# Nanobody substitutions against a YCII-related domain-containing protein

The target is a YCII-related domain-containing protein from Actinomycetota: MKYAMLIYGDDSQWVDLPGEEKVKLRAEEMPRWVALFEELQKADPDVSGHELDGRTTAKVVRVRDGERIVTDGPFAETKEVVGGVFLADLPDLDEAIRLASQIPVAEMGSIEIRPVVQ

The starting nanobody, numbered sequentially, is: EVQLLESGGGLVQPGGSLRLSCAASGRSFDSIIMAWFRQAPGKERELVSEINYLGRTNYADSVKGRFTISRDNSKNTLYLQMNSLKPEDTAVYYCNAAVLQRELFGVYWGQGTLVTVSS

The predicted pose of the binder on its target:
Amino acid sequence: MKYAMLIYGDDSQWVDLPGEEKVKLRAEEMPRWVALFEELQKADPDVSGHELDGRTTAKVVRVRDGERIVTDGPFAETKEVVGGVFLADLPDLDEAIRLASQIPVAEMGSIEIRPVVQ
Amino acid sequence: EVQLLESGGGLVQPGGSLRLSCAASGRSFDSIIMAWFRQAPGKERELVSEINYLGRTNYADSVKGRFTISRDNSKNTLYLQMNSLKPEDTAVYYCNAAVLQRELFGVYWGQGTLVTVSS
Repeated sequence: MKYAMLIYGDDSQWVDLPGEEKVKLRAEEMPRWVALFEELQKADPDVSGHELDGRTTAKVVRVRDGERIVTDGPFAETKEVVGGVFLADLPDLDEAIRLASQIPVAEMGSIEIRPVVQ
Repeated sequence: EVQLLESGGGLVQPGGSLRLSCAASGRSFDSIIMAWFRQAPGKERELVSEINYLGRTNYADSVKGRFTISRDNSKNTLYLQMNSLKPEDTAVYYCNAAVLQRELFGVYWGQGTLVTVSS
């Protein structure tokens, strides 16, 4: 079954870190990313996903009474904002939860898992 | 956005060799894993070989000893040296990269390059 994994995090902490600290954190996380991708590719060679740019690049579009309204930033003021989306065909929800728990961001943020309508 | 462009495919006789290249371009990123996949007509896409950011490699059993994956981080280029080619190696070969950008990754695919092994 195909699942969407919506990754939420507080990007303000990453933006504020000194460059040396970012390099160290990335080096510590990289083996975890390798292990995760090896499992994802084995389960779904067509796994897709992308990181989204920071919340300040967001636009919200609404149409009200036939008028287009465009505003800056995310629709809701929240600590965590969506920062990425992955799509993978996985055996079941338990496997999706297990793999999502290995995403480093899950320790500081949240991963919302939803089946794709099929 | 990251773009991957394969080159080096073509027609070759059985027993011959080809070297595939994949040039990665775009914004600054750190590759987590780069890989070659292939898809023969009517078959599912399959992993051929991969190389992680430390240079550790993995190969499909069907290509071990004949194919060598490598990369040049200074040029953001992935290579596949294919020796002792067989008709069953005929496929479109795809470059694939999982890259870490800011805090999360992206998965990118090239458009593919055709390899035909035929007399």

All structures and effects here are computed predictions, with no binding measurements behind them.

## V107→T

Does the V107→T mutant bind more tightly than the starting design?

No; predicted binding is much weaker. In CDR3, V107 rests against target F37 and S48 and shares a backbone hydrogen bond with G49. Threonine is similarly shaped but more polar. The mutant has no reliable pose, leaving the cause unclear.

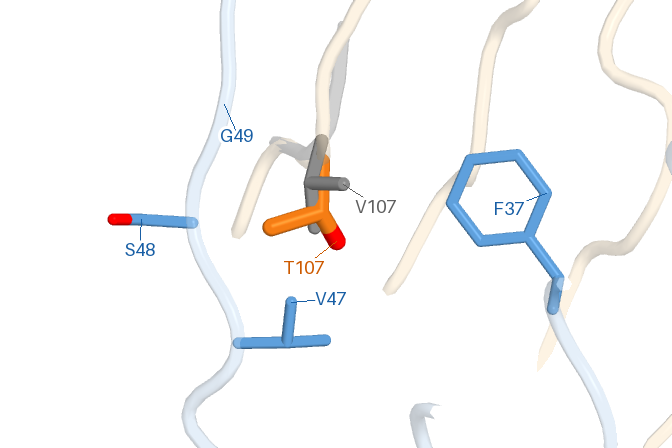
V107→T overlaid on the earlier pose near target F37, S48 and G49, with the old side chain gray, the new orange and target residues blue. Here and below, any dashes link polar atoms that lie close in one sampled model; the text counts only contacts that most of the models share.

## L100→F

What is the verdict on L100→F?

Strongly unfavourable; modelled binding drops sharply. L100 in CDR3 lies against target R26 and W33. A rigid ring may be too bulky there, though the mutant's placement is too uncertain to tell.

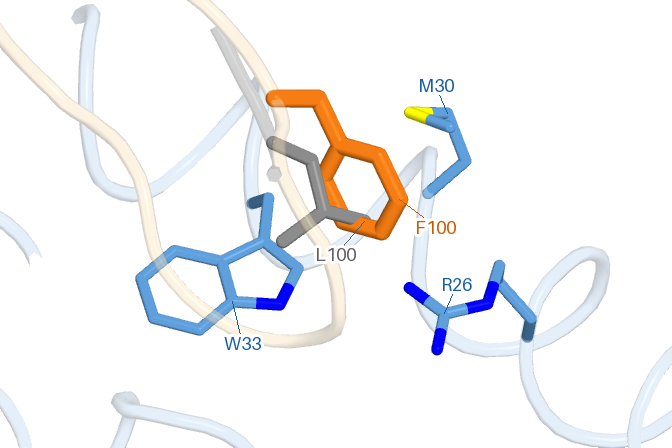
L100→F beside target R26, M30 and W33.

## Q101→R

Is Q101→R likely to reinforce the interaction?

No, it is predicted to undermine it severely. The backbone of CDR3's Q101 hydrogen-bonds to target R26. Another positive charge nearby could be repelled, but no dependable pose confirms this.

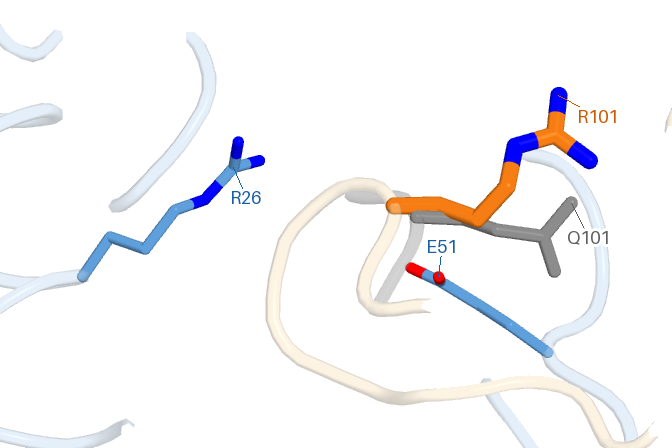
Q101→R beside target R26 and E51.

## Y108→L

Which way does binding move with Y108→L?

Steeply downward, by prediction. Y108 in CDR3 leans on target H50. Leucine lacks its aromatic face, but with the complex unresolved, that contact cannot be singled out as the cause.

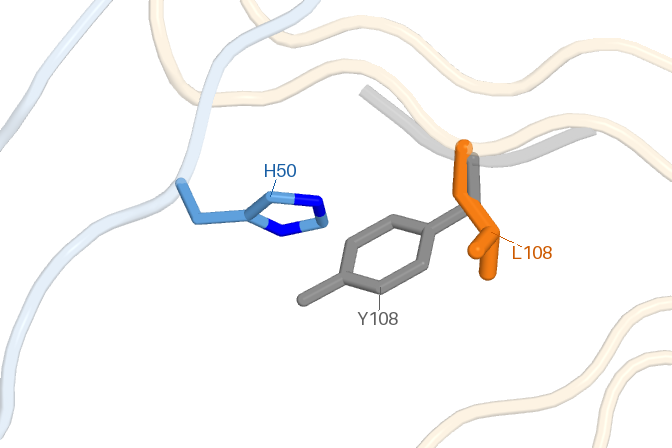
Y108→L overlaid on the earlier pose near target H50.

## E103→R

Does the E103→R mutant bind more tightly than the starting design?

Yes, predicted binding is much tighter, making this the best design so far. E103 in CDR3 touches target W14 and hydrogen-bonds to E51 through its backbone. Arginine keeps both, reaches target V105 and forms a salt bridge with E29. Binder R102 also pairs with target D11, while Y108 leaves H50. Reversing the charge probably suits this acidic patch.

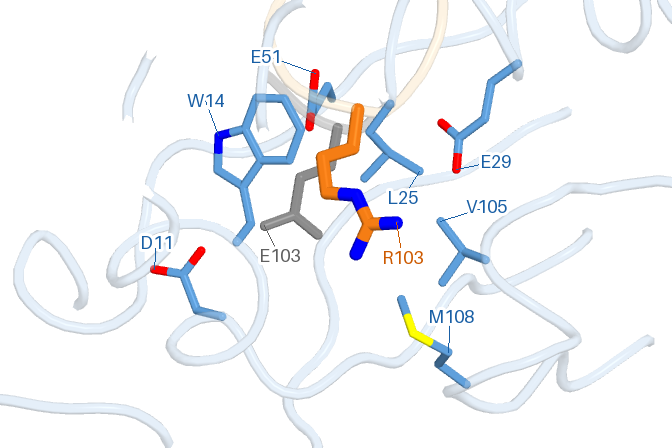
E103→R among target D11, W14, E29, E51 and V105.

## I33→T, L104→T and V107→D

How should I33→T, L104→T and V107→D be judged together?

Very unfavourably; computed binding falls far below the best design so far, with no credible pose. I33 in CDR1 contacts target F37 and E38, L104 nestles among target I7, W33, F86 and V105, and V107 also touches F37. Polar replacements probably suit these greasy surfaces poorly, but their effects cannot be separated.

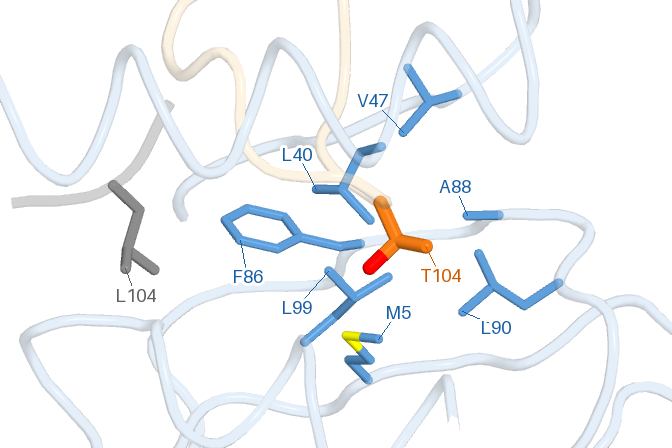
L104→T overlaid on the earlier pose, with target M5, L40, V47 and F86.

## D30→N

Is D30→N likely to strengthen the interaction?

No, it is expected to stay about the same, and D30 is retained. This CDR1 aspartate forms a salt bridge with target R26 and touches M30. Neutral asparagine only grazes them, suggesting the bridge contributes little.

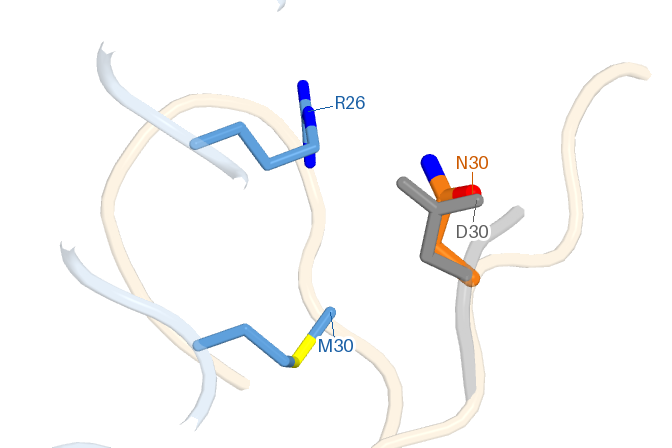
D30→N beside target R26 and M30.

## Q101→Y

In which direction does Q101→Y shift binding?

Downward; predicted binding deteriorates. Tyrosine keeps the backbone bond to target R26, but binder R102 loses its salt bridge with D53 and F105 leaves G49, although Y108 regains H50. Like arginine, tyrosine is larger than glutamine and may disturb the loop.

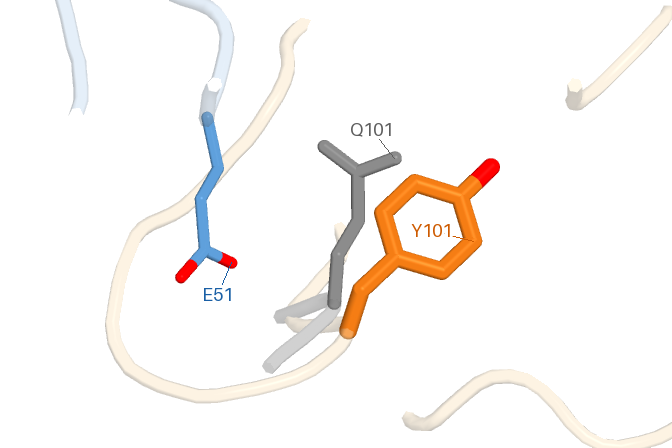
Q101→Y beside target E51.

## R103→S

Does the R103→S mutant bind more tightly than the best design so far?

No; modelled binding is weaker. Serine loses the salt bridge to target E29 and scarcely reaches W14 or V105. Backbone bonds from binder residues 102–104 to E51 also disappear. Arginine's length and charge both seem useful.

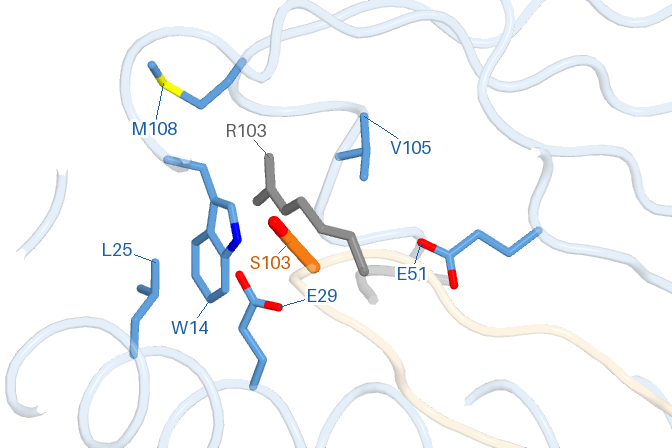
R103→S among target W14, E29, E51 and V105.

## R102→K, L104→I and F105→T

What is the verdict on combining R102→K, L104→I and F105→T?

Strongly unfavourable; predicted binding plunges, and no trustworthy pose emerges. In CDR3, R102 pairs with target D11 and D53, while L104 and F105 cover hydrophobic residues including W33 and F86. Lysine keeps the charge, isoleucine shifts the branch point and threonine removes the ring. Any could contribute.

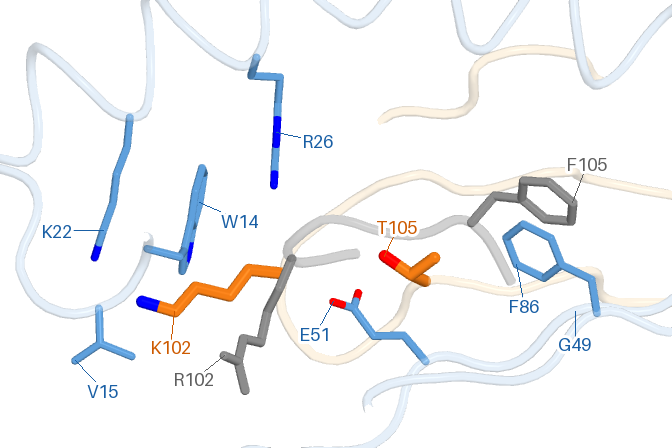
F105→T and R102→K overlaid on the earlier pose near target W14, R26, G49, E51 and F86.

## G106→H

Is G106→H likely to reinforce the interaction?

Yes, it is predicted to, and this becomes the best design so far. The CDR3 glycine hardly meets target G49 and H50, whereas histidine rests against H50, plausibly filling unused space. Elsewhere, binder N52 gains a hydrogen bond to target E38, while R102 loses its bridge to D11.

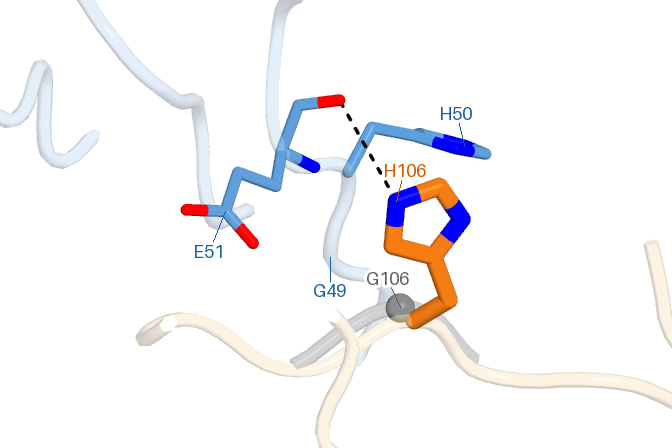
G106→H beside target G49, H50 and E51.

## N52→D, H106→S and V107→T

Which way does binding move with N52→D, H106→S and V107→T?

Upward; computed binding improves, and all three enter the best design so far. S106 trades packing on target H50 for a hydrogen bond to the E51 backbone. T107 keeps valine's contacts and adds a bond to the G49 backbone. In CDR2, D52 loses the bond to target E38 and only brushes V34. Binder R102 regains D11.

Hydroxyls that satisfy the target's backbone may explain the gain, but no substitution can be credited alone. V107→T fared badly in the starting design, so its effect appears to depend on context.

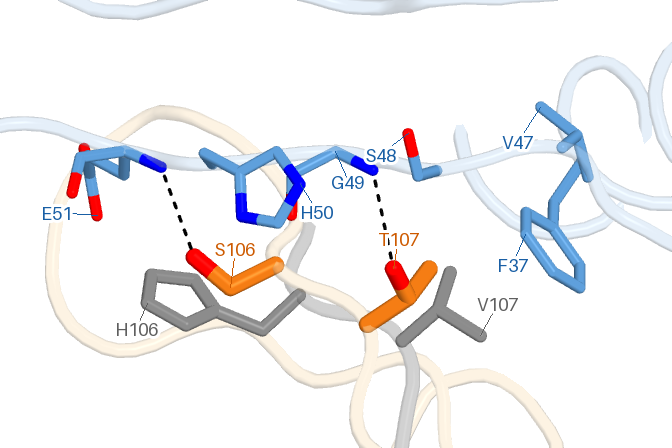
V107→T and H106→S near target F37, S48, G49, H50 and E51.

## I32→P

Does the I32→P mutant bind more tightly than the best design so far?

No; predicted binding is far weaker. I32 in CDR1 spans target M30, W33 and V34, whereas proline reaches only M30. Lost hydrophobic coverage and a constrained backbone probably both matter.

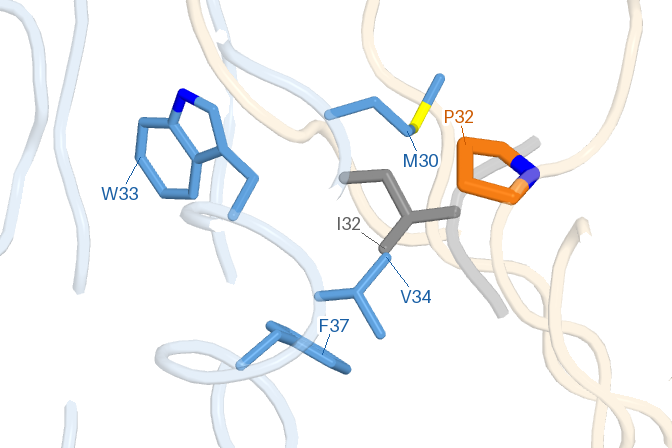
I32→P beside target M30, W33 and V34.

## L104→N

What verdict does L104→N earn?

Unfavourable; modelled binding goes down. Asparagine still touches target I7 and F86 and adds a hydrogen bond to the G83 backbone, but loses leucine's contacts with W33 and V105. The bond apparently cannot repay burying an amide in a largely nonpolar pocket.

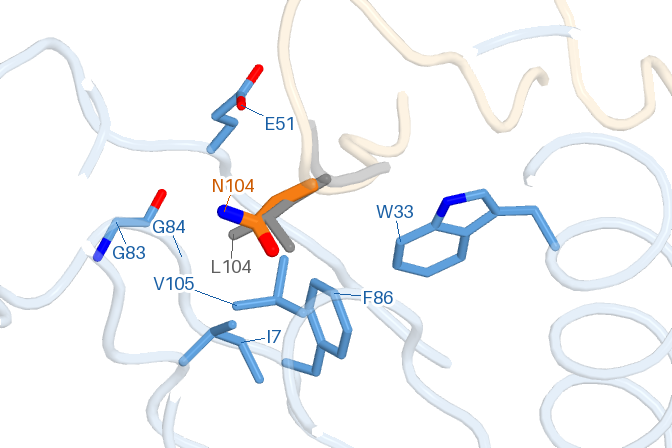
L104→N among target I7, W33, G83, F86 and V105.

## R103→G

Is R103→G likely to strengthen the interaction?

No, it is expected to weaken it. Glycine keeps the backbone bond to target E51 but gives up the E29 salt bridge and packing against W14, L25 and V105. As with serine, this suggests that arginine's side chain matters.

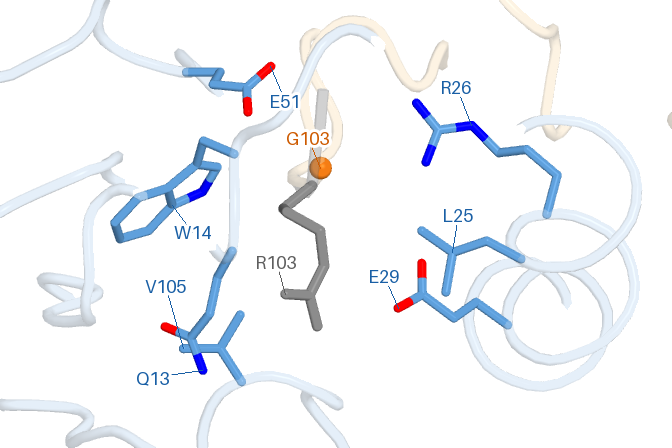
R103→G among target W14, L25, E29, E51 and V105.

## D30→G, S31→T and S106→Q

In which direction do D30→G, S31→T and S106→Q shift binding?

Sharply downward, by prediction. G30 loses the salt bridge to target R26, and CDR1 position 31 still only skims M30. Q106 keeps the bond to the E51 backbone and adds contact with H50, while binder R102 loses D11. These contacts do not readily explain so large a drop, since D30→N shed the same R26 bridge with little effect.

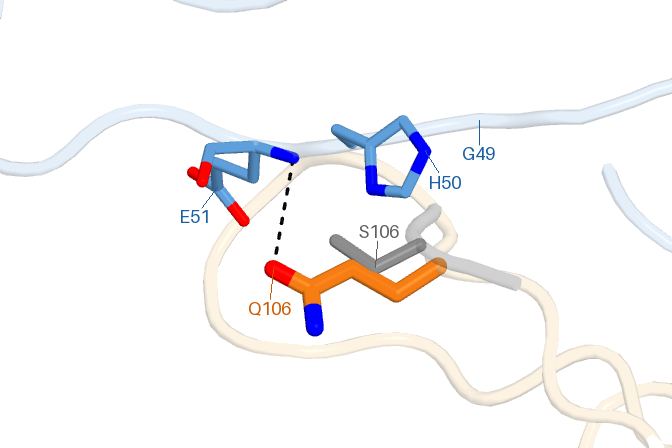
S106→Q beside target G49, H50 and E51.

## F105→N

Does the F105→N mutant bind more tightly than the best design so far?

No; predicted binding is much weaker. F105 fits among target W33, F37, L40, G49 and F86. Asparagine retains only W33 and F86, and binder L104 also loses F86. A small polar group probably leaves this hydrophobic hollow underfilled.

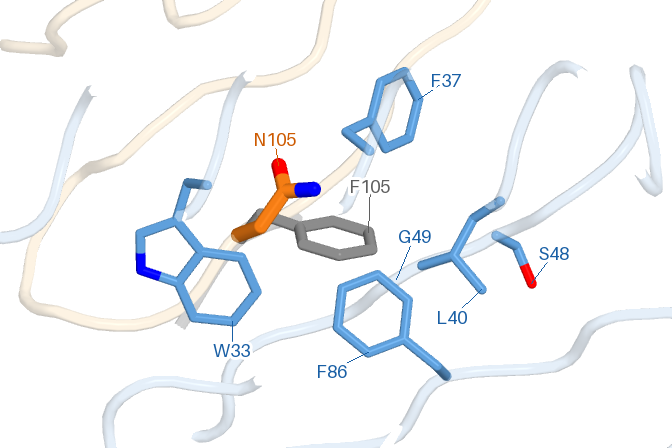
F105→N among target W33, F37, L40, G49 and F86.

## The resulting design and what the target favors

The best design overall carries N52→D, E103→R, G106→S and V107→T, with a confidently modelled interface and far better predicted binding than the start.

Its sequence is: EVQLLESGGGLVQPGGSLRLSCAASGRSFDSIIMAWFRQAPGKERELVSEIDYLGRTNYADSVKGRFTISRDNSKNTLYLQMNSLKPEDTAVYYCNAAVLQRRLFSTYWGQGTLVTVSS

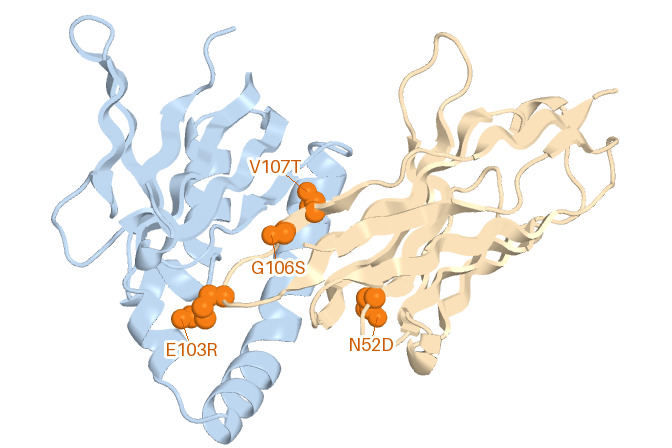
The final complex, with the target pale blue, the binder pale orange and side chains differing from the start as orange spheres.

The predictions favor a hydrophobic core: leucine at binder position 104 and phenylalanine at 105 against target W33 and F86, with isoleucine at 32 covering target M30, W33 and V34. Beside it, they favor arginine at 103, long enough to lie along target W14 and pair with E29, while binder R102 meets D11. Serine at 106 and threonine at 107 suit the target's backbone at E51 and G49, though they are supported only together with D52.

The predictions disfavor polar residues at 104 or 105, acidic or tiny ones at 103, proline at 32 and the bulkier replacements tried at 100 and 101. An extra hydrogen bond is unlikely to pay if it costs hydrophobic packing.